Side-chain changes in a minibinder against pyridoxamine 5'-phosphate oxidase

The site on Amycolatopsis pyridoxamine 5'-phosphate oxidase mixes nonpolar side chains with arginines and exposed backbone. A binder must bury the nonpolar surface while replacing the hydrogen bonds that polar groups lose with their water. All structures and binding effects described here are computed, and none is measured.

Target sequence: MPMSDSLGLETLDREQCLSLLAGAGLGRVVFTSRAMPAIQPARFALHHGAIVVRTPSQSALFAGVLDSVVAFSVDEFAKDLGAGWFVTVVGRAAEVRDPLVTAELETLPLGCWTGRTDSRYLRIPIESVTGRRILGACSNEALSVIDAPDERSGRVCHS

Starting binder sequence: MKELIELYENIDWEDFDKYYDLFDAGEGLSAENMTILNHVMYLASKGRYEEAHKAFDELIRRLQQ

Backbone model:
């Protein structure tokens, strides 16, 4: 396990991160807007291994992220932090312009803009992805001398 | 900013499509006020709506001074 095992964190590989992303539908675009960090909540889906977000055509988000490297962050944590995970994707955001692709994307549950006549789609390729998961670390029960301090065998804790 | 105040008065924290309007209305904020807006956005993205509302109250008070 990583050196943060005492904190109960497991480093996730790419496949695990993608699996968690596939089961989620809400995240945050993190980007720089006029030299300041900005955070935009967004519904998203995975489409051919990339993050896809539907935005209003005139959103300042689109102007701020197009052709720029951004991060996309997704997490789920229990309130007591006894369980949870987070995943961060980094990639260069681009607009989806192919009408065949946008027609396909319109079938995804990315929100409804009933007060707006058009939408644009932002695609963030998963150029890198990192993720960590709380192991649901064994509570005081796991810390009871089940194992010698250097023995990493007490992994049967399920919480 | 009149757009931010209007959004504040009519906020539905579960309407995530409206967060794009919130970001747009925050264009041009000072660094300090943008930091507060980012905090509002983060709290909302986690479902911590009472805290998000409180932070938004503070932003509005600062903007009305």
């Amino acid at each position: 396990m990583p050196m943060s095992d005492s904190l109960g964190l497991e480093t996730l590989d790419r496949e695990q991160c993608l699996s968690l992303l596939a089961g989620a539908g809400l995240g945050r675009v993190v980007f720089t807007s006029r030299a300041m960090p900005a955070i935009q909540p967004a519904r998203f889906a995975l489409h051919h291994g990339a993050i896809v977000v539907r935005t209003p055509s005139q959103s300042a988000l689109f102007a701020g992220v197009l052709d720029s490297v951004v991060a996309f962050s997704v997490d789920e944590f229990a309130k007591d932090l006894g369980a949870g995970w987070f995943v961060t994707v980094v990639g260069r955001a681009a607009e989806v312009r192919d009408p065949l692709v946008t027609a396909e994307l319109e079938t995804l549950p990315l929100g409804c803009w009933t007060g707006r006549t058009d939408s644009r789609y932002l695609r963030i390729p998963i150029e890198s992805v990192t993720g960590r998961r709380i192991l649901g670390a064994c509570s005081n029960e796991a810390l009871s001398v089940i194992d010698a301090p250097d023995e990493r065998s007490g992994r049967v804790c399920h919480s | 900013m009149k757009e931010l105040i209007e959004l504040y008065e009519n906020i539905d924290w579960e309407d995530f499509d409206k967060y794009y309007d919130l970001f747009d209305a925050g264009e041009g904020l000072s660094a300090e006020n943008m930091t507060i807006l980012n905090h509002v956005m983060y709290l909302a993205s986690k479902g911590r709506y009472e805290e998000a509302h409180k932070a938004f109250d503070e932003l509005i008070r600062r903007l009305q001074q």

The 65-residue binder meets the target mainly through its second and third helices. Every change is made in the binder and compared with the working design, the best one so far.

Trial 1. With Phe23 to Lys and Tyr42 to His, the predicted interaction is greatly weakened. Phe23, in the second helix, rests against target Phe31, Ala60 and Leu61, while Tyr42, in the third, only grazes Arg28 and Ile39. No reliable complex emerges. A charge in that nonpolar patch may be costly, but the changes are not separated.

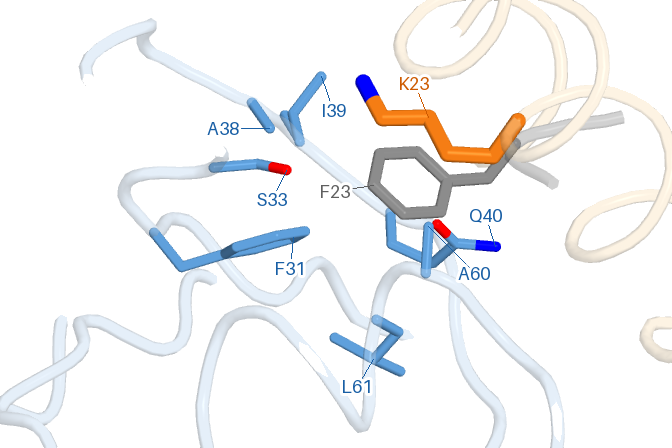
Phe23 to Lys near target Phe31, Ala60 and Leu61, with the old side chain gray, the new one orange and target residues blue. Each close-up shows one of several predicted models, with close polar atoms joined by dashes; a bond that most other predictions lack is treated as absent in the text.

Trial 2. The Tyr19 to Met variant is expected to bind less tightly than the working design. This second-helix tyrosine lies against target Pro41 and hydrogen-bonds through its backbone to Gln40. The variant's placement is uncertain, leaving the cause unresolved.

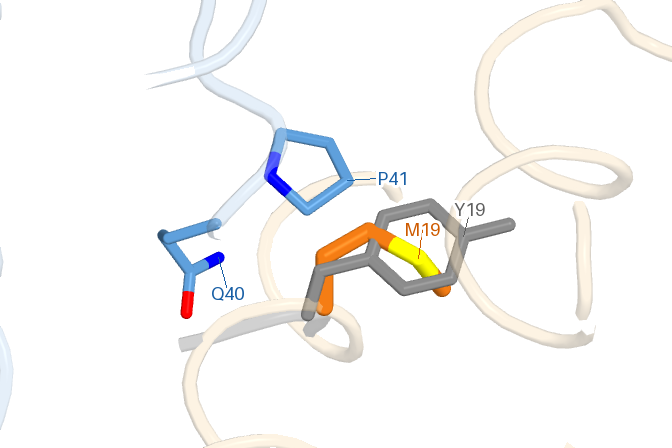
Tyr19 to Met beside target Gln40 and Pro41.

Trial 3. Carrying Tyr20 to His, the modelled complex appears more stable. Tyrosine contacts target Gln40, Thr55, Pro56, Leu61 and Trp113 and hydrogen-bonds to the Arg54 backbone. Histidine keeps Thr55, Pro56 and Leu61 and hydrogen-bonds to Ser59, while binder Asp17 gains a salt bridge with Arg54. A smaller polar ring may fit this partly polar site better. His20 is carried forward.

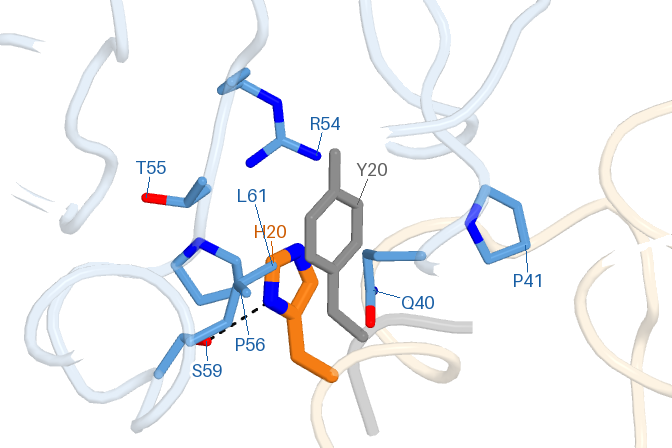
Tyr20 to His among target Arg54, Thr55, Pro56, Ser59 and Leu61.

Trial 4. Ser45 to Trp with Lys46 to His likely disfavors complex formation strongly. At the end of the third helix, Ser45 hydrogen-bonds to target Arg28, and Lys46 forms a salt bridge with Asp75. The variant cannot be placed with confidence. Tryptophan's bulk or the loss of positive charge could be responsible.

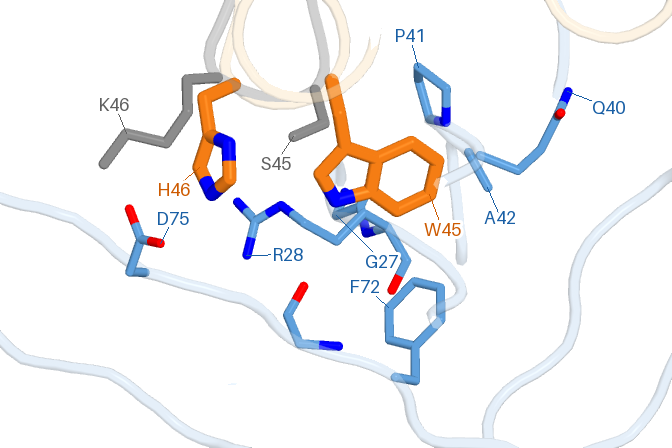
Ser45 to Trp and Lys46 to His, overlaid on the earlier pose near target Arg28, Pro41 and Asp75.

Trial 5. When introduced into this binder, Phe16 to Leu impairs predicted binding. The second-helix ring spans target Leu26, Pro41, Ala42 and Arg43, whereas leucine contacts only Trp113. Binder Asp17 also loses its salt bridge. Leucine is probably too small to cover this strand surface.

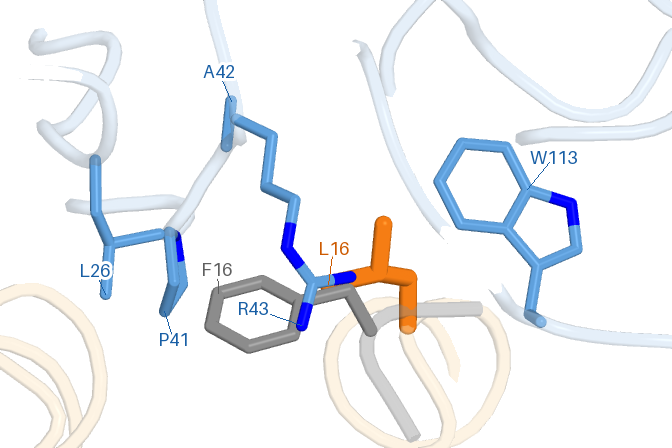
Phe16 to Leu near target Leu26, Pro41, Ala42, Arg43 and Trp113.

Trial 6. The computed effect of Ala44 to Thr with Gly47 to Ser is a large decrease in binding. Ala44 in the third helix and Gly47 in the following loop both skim target Leu26. The variant has no dependable binding mode, and such light contacts do not explain the loss.

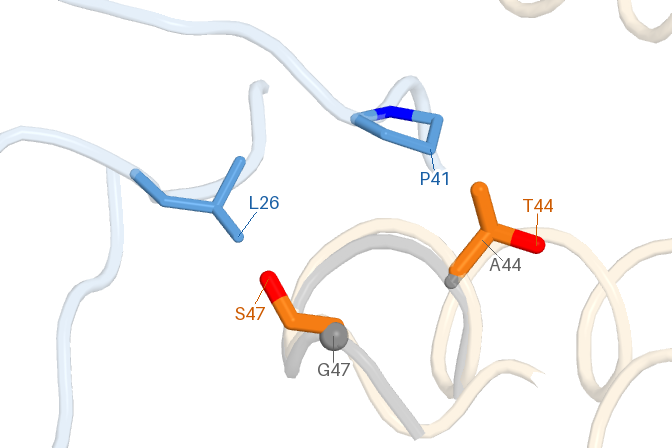
Ala44 to Thr and Gly47 to Ser, overlaid on the earlier pose beside target Leu26 and Pro41.

Trial 7. With Ser45 to Met and Lys46 to Arg, the predicted interaction is weakened. The binder shifts: Met45 gives up target Arg28 and contacts Leu26, Pro41 and Ala42, while Arg46 pairs with Glu76 instead of Asp75. Binder Phe16 loses target Leu26. The new contacts apparently do not repay those displaced.

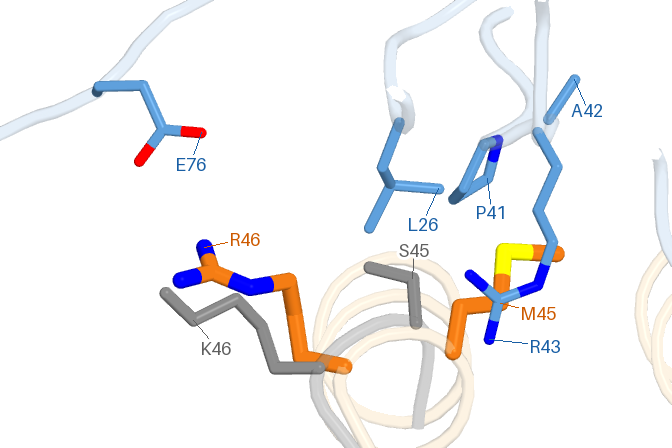
Ser45 to Met and Lys46 to Arg near target Leu26, Pro41 and Glu76, with the old binder overlaid on the new pose.

Trial 8. The variant with Glu14 to Asp and Phe23 to Met is expected to bind far less tightly. Glu14, in a loop, only brushes target Cys112, while Phe23 sits against Phe31, Ser33 and Leu61. No trustworthy pose results. Loss of the rigid ring is a plausible but unisolated cause.

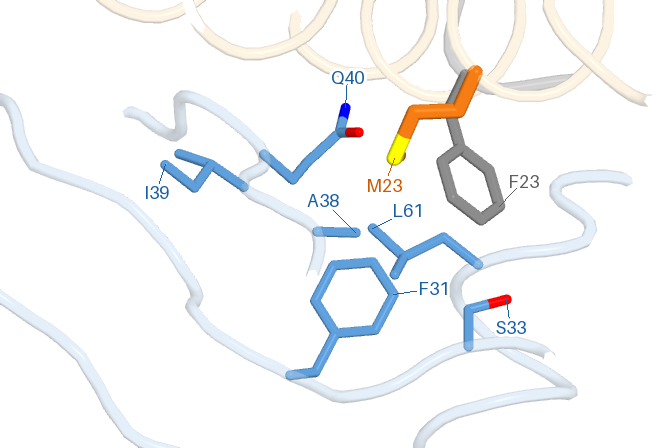
Phe23 to Met, overlaid on the earlier pose near target Phe31, Ser33 and Leu61.

Trial 9. Carrying Tyr19 to Met and Gly47 to Pro, the modelled complex appears much more stable. Met19 keeps the backbone hydrogen bond to target Gln40 but loses Pro41, and Pro47 settles against Leu26. Binder Asp21 gains a salt bridge with Arg116, and binder Asp24 a hydrogen bond to the Ala60 backbone. Proline may stiffen the loop while burying nonpolar surface. Met19 alone fared worse, but before His20 was present, so the credit cannot be divided. Both changes are kept.

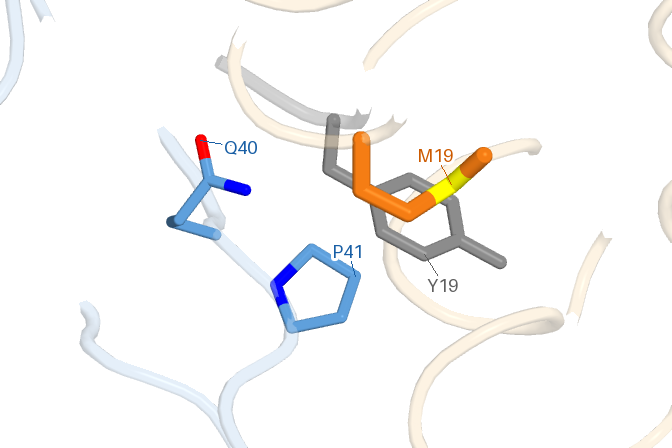
Tyr19 to Met beside target Gln40 and Pro41.

Trial 10. Glu27 to Leu with Tyr42 to Phe likely favors complex formation. Loop residue 27 still lies against target Arg34, and residue 42 against Arg28. Binder Asp15 gains a hydrogen bond to Thr114, while binder Asp17 loses its bonds to Thr114 and Arg54. Less polar side chains may be cheaper to bury against arginine's hydrocarbon stem, though neither is tested alone. Both join the working design.

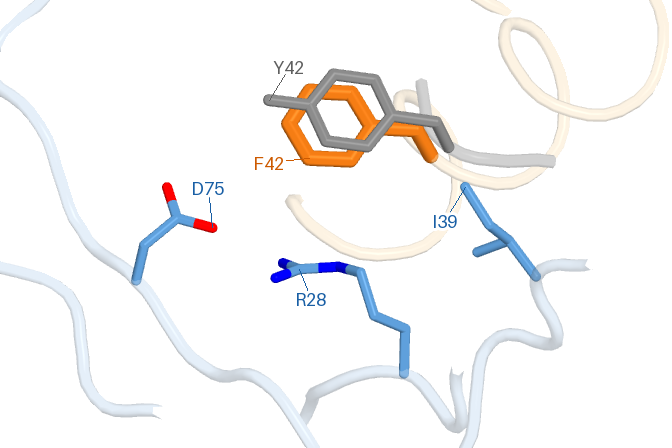
Tyr42 to Phe near target Arg28, Ile39 and Asp75.

Trial 11. Introduced together, His20 to Asn and Pro47 to Gly severely impair predicted binding. They remove the ring lying among target Thr55, Pro56, Leu61 and Trp113, and the proline against Leu26. The variant finds no reliable position, and either loss could account for that.

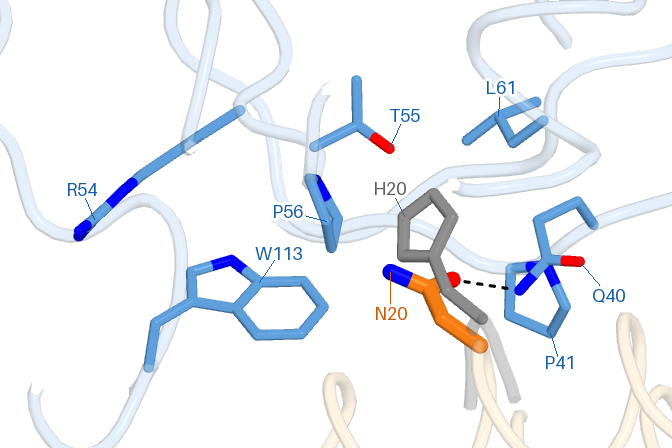
His20 to Asn near target Thr55, Pro56, Leu61 and Trp113.

Trial 12. The computed effect of Asp17 to Trp with Met34 to Leu is a large decrease in binding. Asp17 contacts target Trp113, and tryptophan adds Pro56, Arg116 and Asp118. Residue 34, in the third helix, stays against Met36. The wider contact does not explain the outcome, although covering charged groups with a nonpolar ring may be costly.

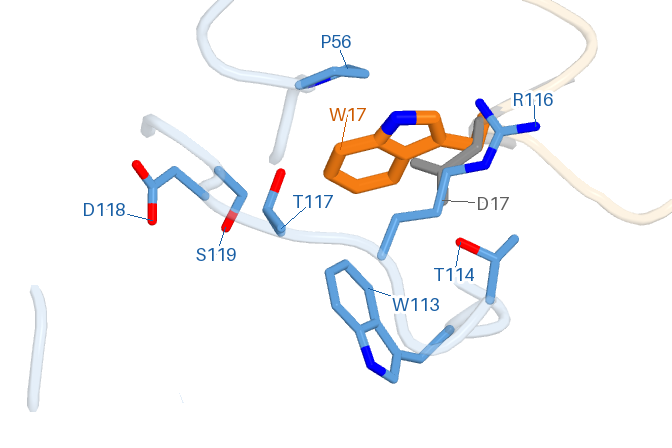
Asp17 to Trp near target Pro56, Trp113, Arg116 and Asp118.

Trial 13. With Glu14 to Asp and Phe23 to Trp, the predicted interaction is greatly weakened. Asp14 remains peripheral. Trp23 keeps target Phe31, Ser33 and Ala60 but trades Leu61 for Ala38. The patch may suit phenylalanine's shape, though Asp14, shared with trial 8, could also contribute.

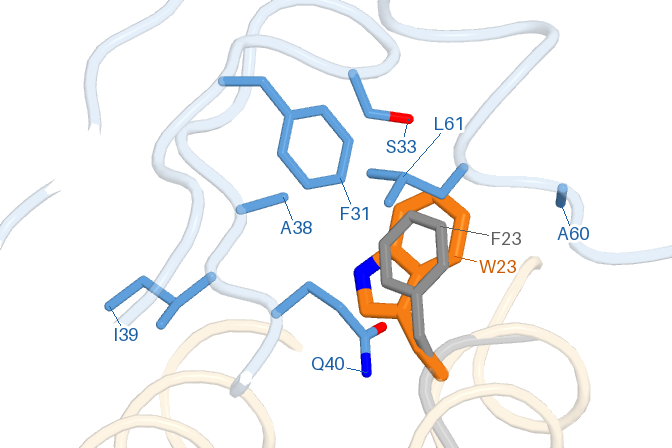
Phe23 to Trp among target Phe31, Ser33, Ala38, Ala60 and Leu61.

Trial 14. The Asn38 to Ile variant is expected to bind far less tightly. From the third helix, Asn38 hydrogen-bonds to the backbone of target Pro37 and Ile39. The variant's pose is uncertain, but an isoleucine side chain cannot make these bonds and would probably leave the backbone groups unpaired.

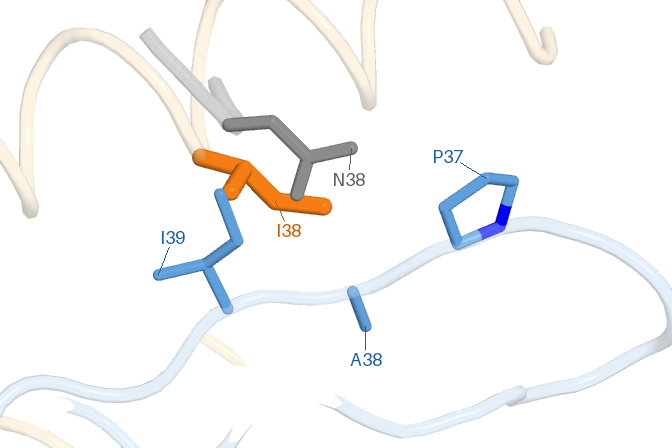
Asn38 to Ile, overlaid on the earlier pose beside target Pro37, Ala38 and Ile39.

Trial 15. Carrying Phe42 to Ile and Arg48 to Asp, the modelled complex appears much less stable. Residue 42 moves from target Arg28 to Ile39, and binder Ser45 loses Pro41. Loop residue 48 has no persistent target contact in either form. A flat ring may suit Arg28 better, but the charge reversal could act indirectly.

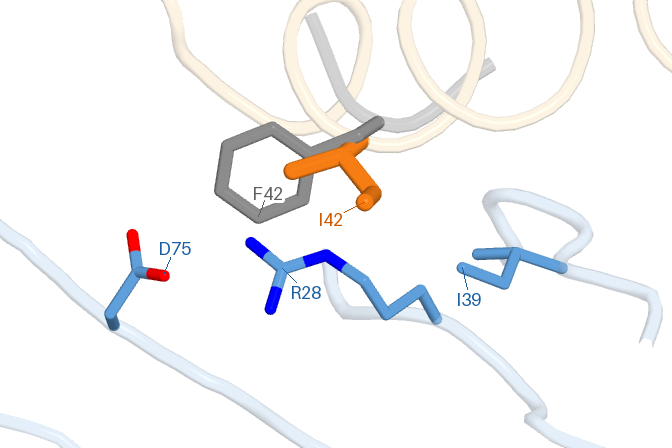
Phe42 to Ile near target Arg28, Ile39 and Asp75.

Trial 16. Asp24 to Glu likely disfavors complex formation strongly. This second-helix aspartate touches target Ala60 and hydrogen-bonds to its backbone, whereas glutamate holds no lasting contact. Binder Asp15 also loses its bond to Thr114. The charge is unchanged, so the extra methylene probably misplaces the carboxylate.

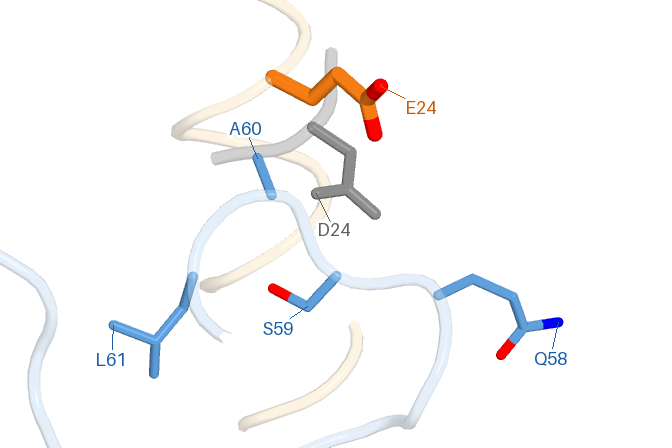
Asp24 to Glu near target Ser59, Ala60 and Leu61.

Trial 17. When introduced into this binder, Asp15 to Asn leaves predicted binding about the same. This loop residue loses its hydrogen bond to target Thr114, and binder Asp17 takes up that partner, perhaps compensating. Binder His20 also loses its bond to Ser59, with no evident net cost. Asp15 is retained.

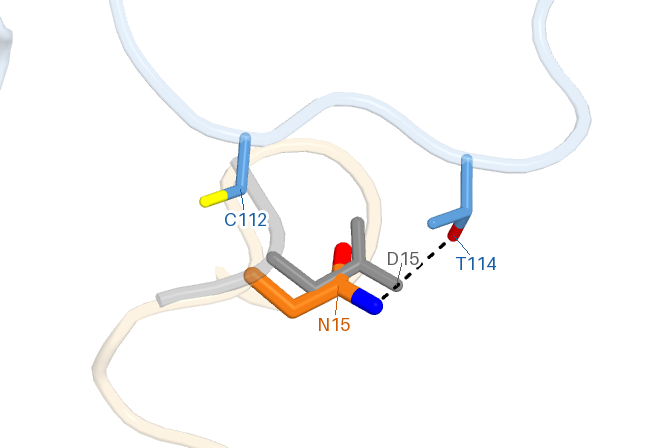
Asp15 to Asn beside target Cys112 and Thr114.

The best design overall is that of trial 10, combining Tyr19 to Met, Tyr20 to His, Glu27 to Leu, Tyr42 to Phe and Gly47 to Pro. It is predicted to bind far better than the starting binder, and its interface is modelled with confidence.

Final binder sequence: MKELIELYENIDWEDFDKMHDLFDAGLGLSAENMTILNHVMFLASKPRYEEAHKAFDELIRRLQQ

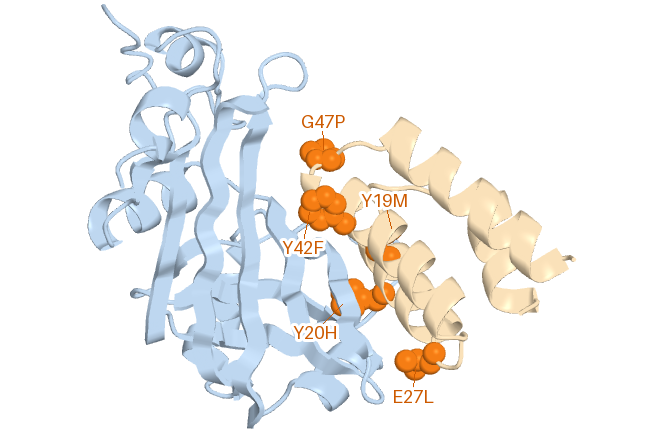
The final complex, with the target pale blue, the binder pale orange and side chains that differ from the start as orange spheres.

Against this target, the predictions favor a large aromatic ring at binder position 16, over target Leu26 and Pro41, and a compact polar ring at 20, beside Thr55 and Pro56. They also favor short polar side chains that meet the target's backbone: Asn38 at Pro37 and Ile39, and Asp24 at Ala60.

On the weaker evidence of paired changes, they favor binder Phe23 against target Phe31 and Leu61, Leu27 against Arg34, Phe42 and a small Ser45 at Arg28, Lys46 at Asp75, and Pro47 against Leu26, accompanied by Met19. Binder position 15 accepts Asp or Asn. The models argue against shrinking Phe16, lengthening Asp24 or making position 38 nonpolar and, less certainly, against replacing Phe23 or adding bulk at 17 or 45.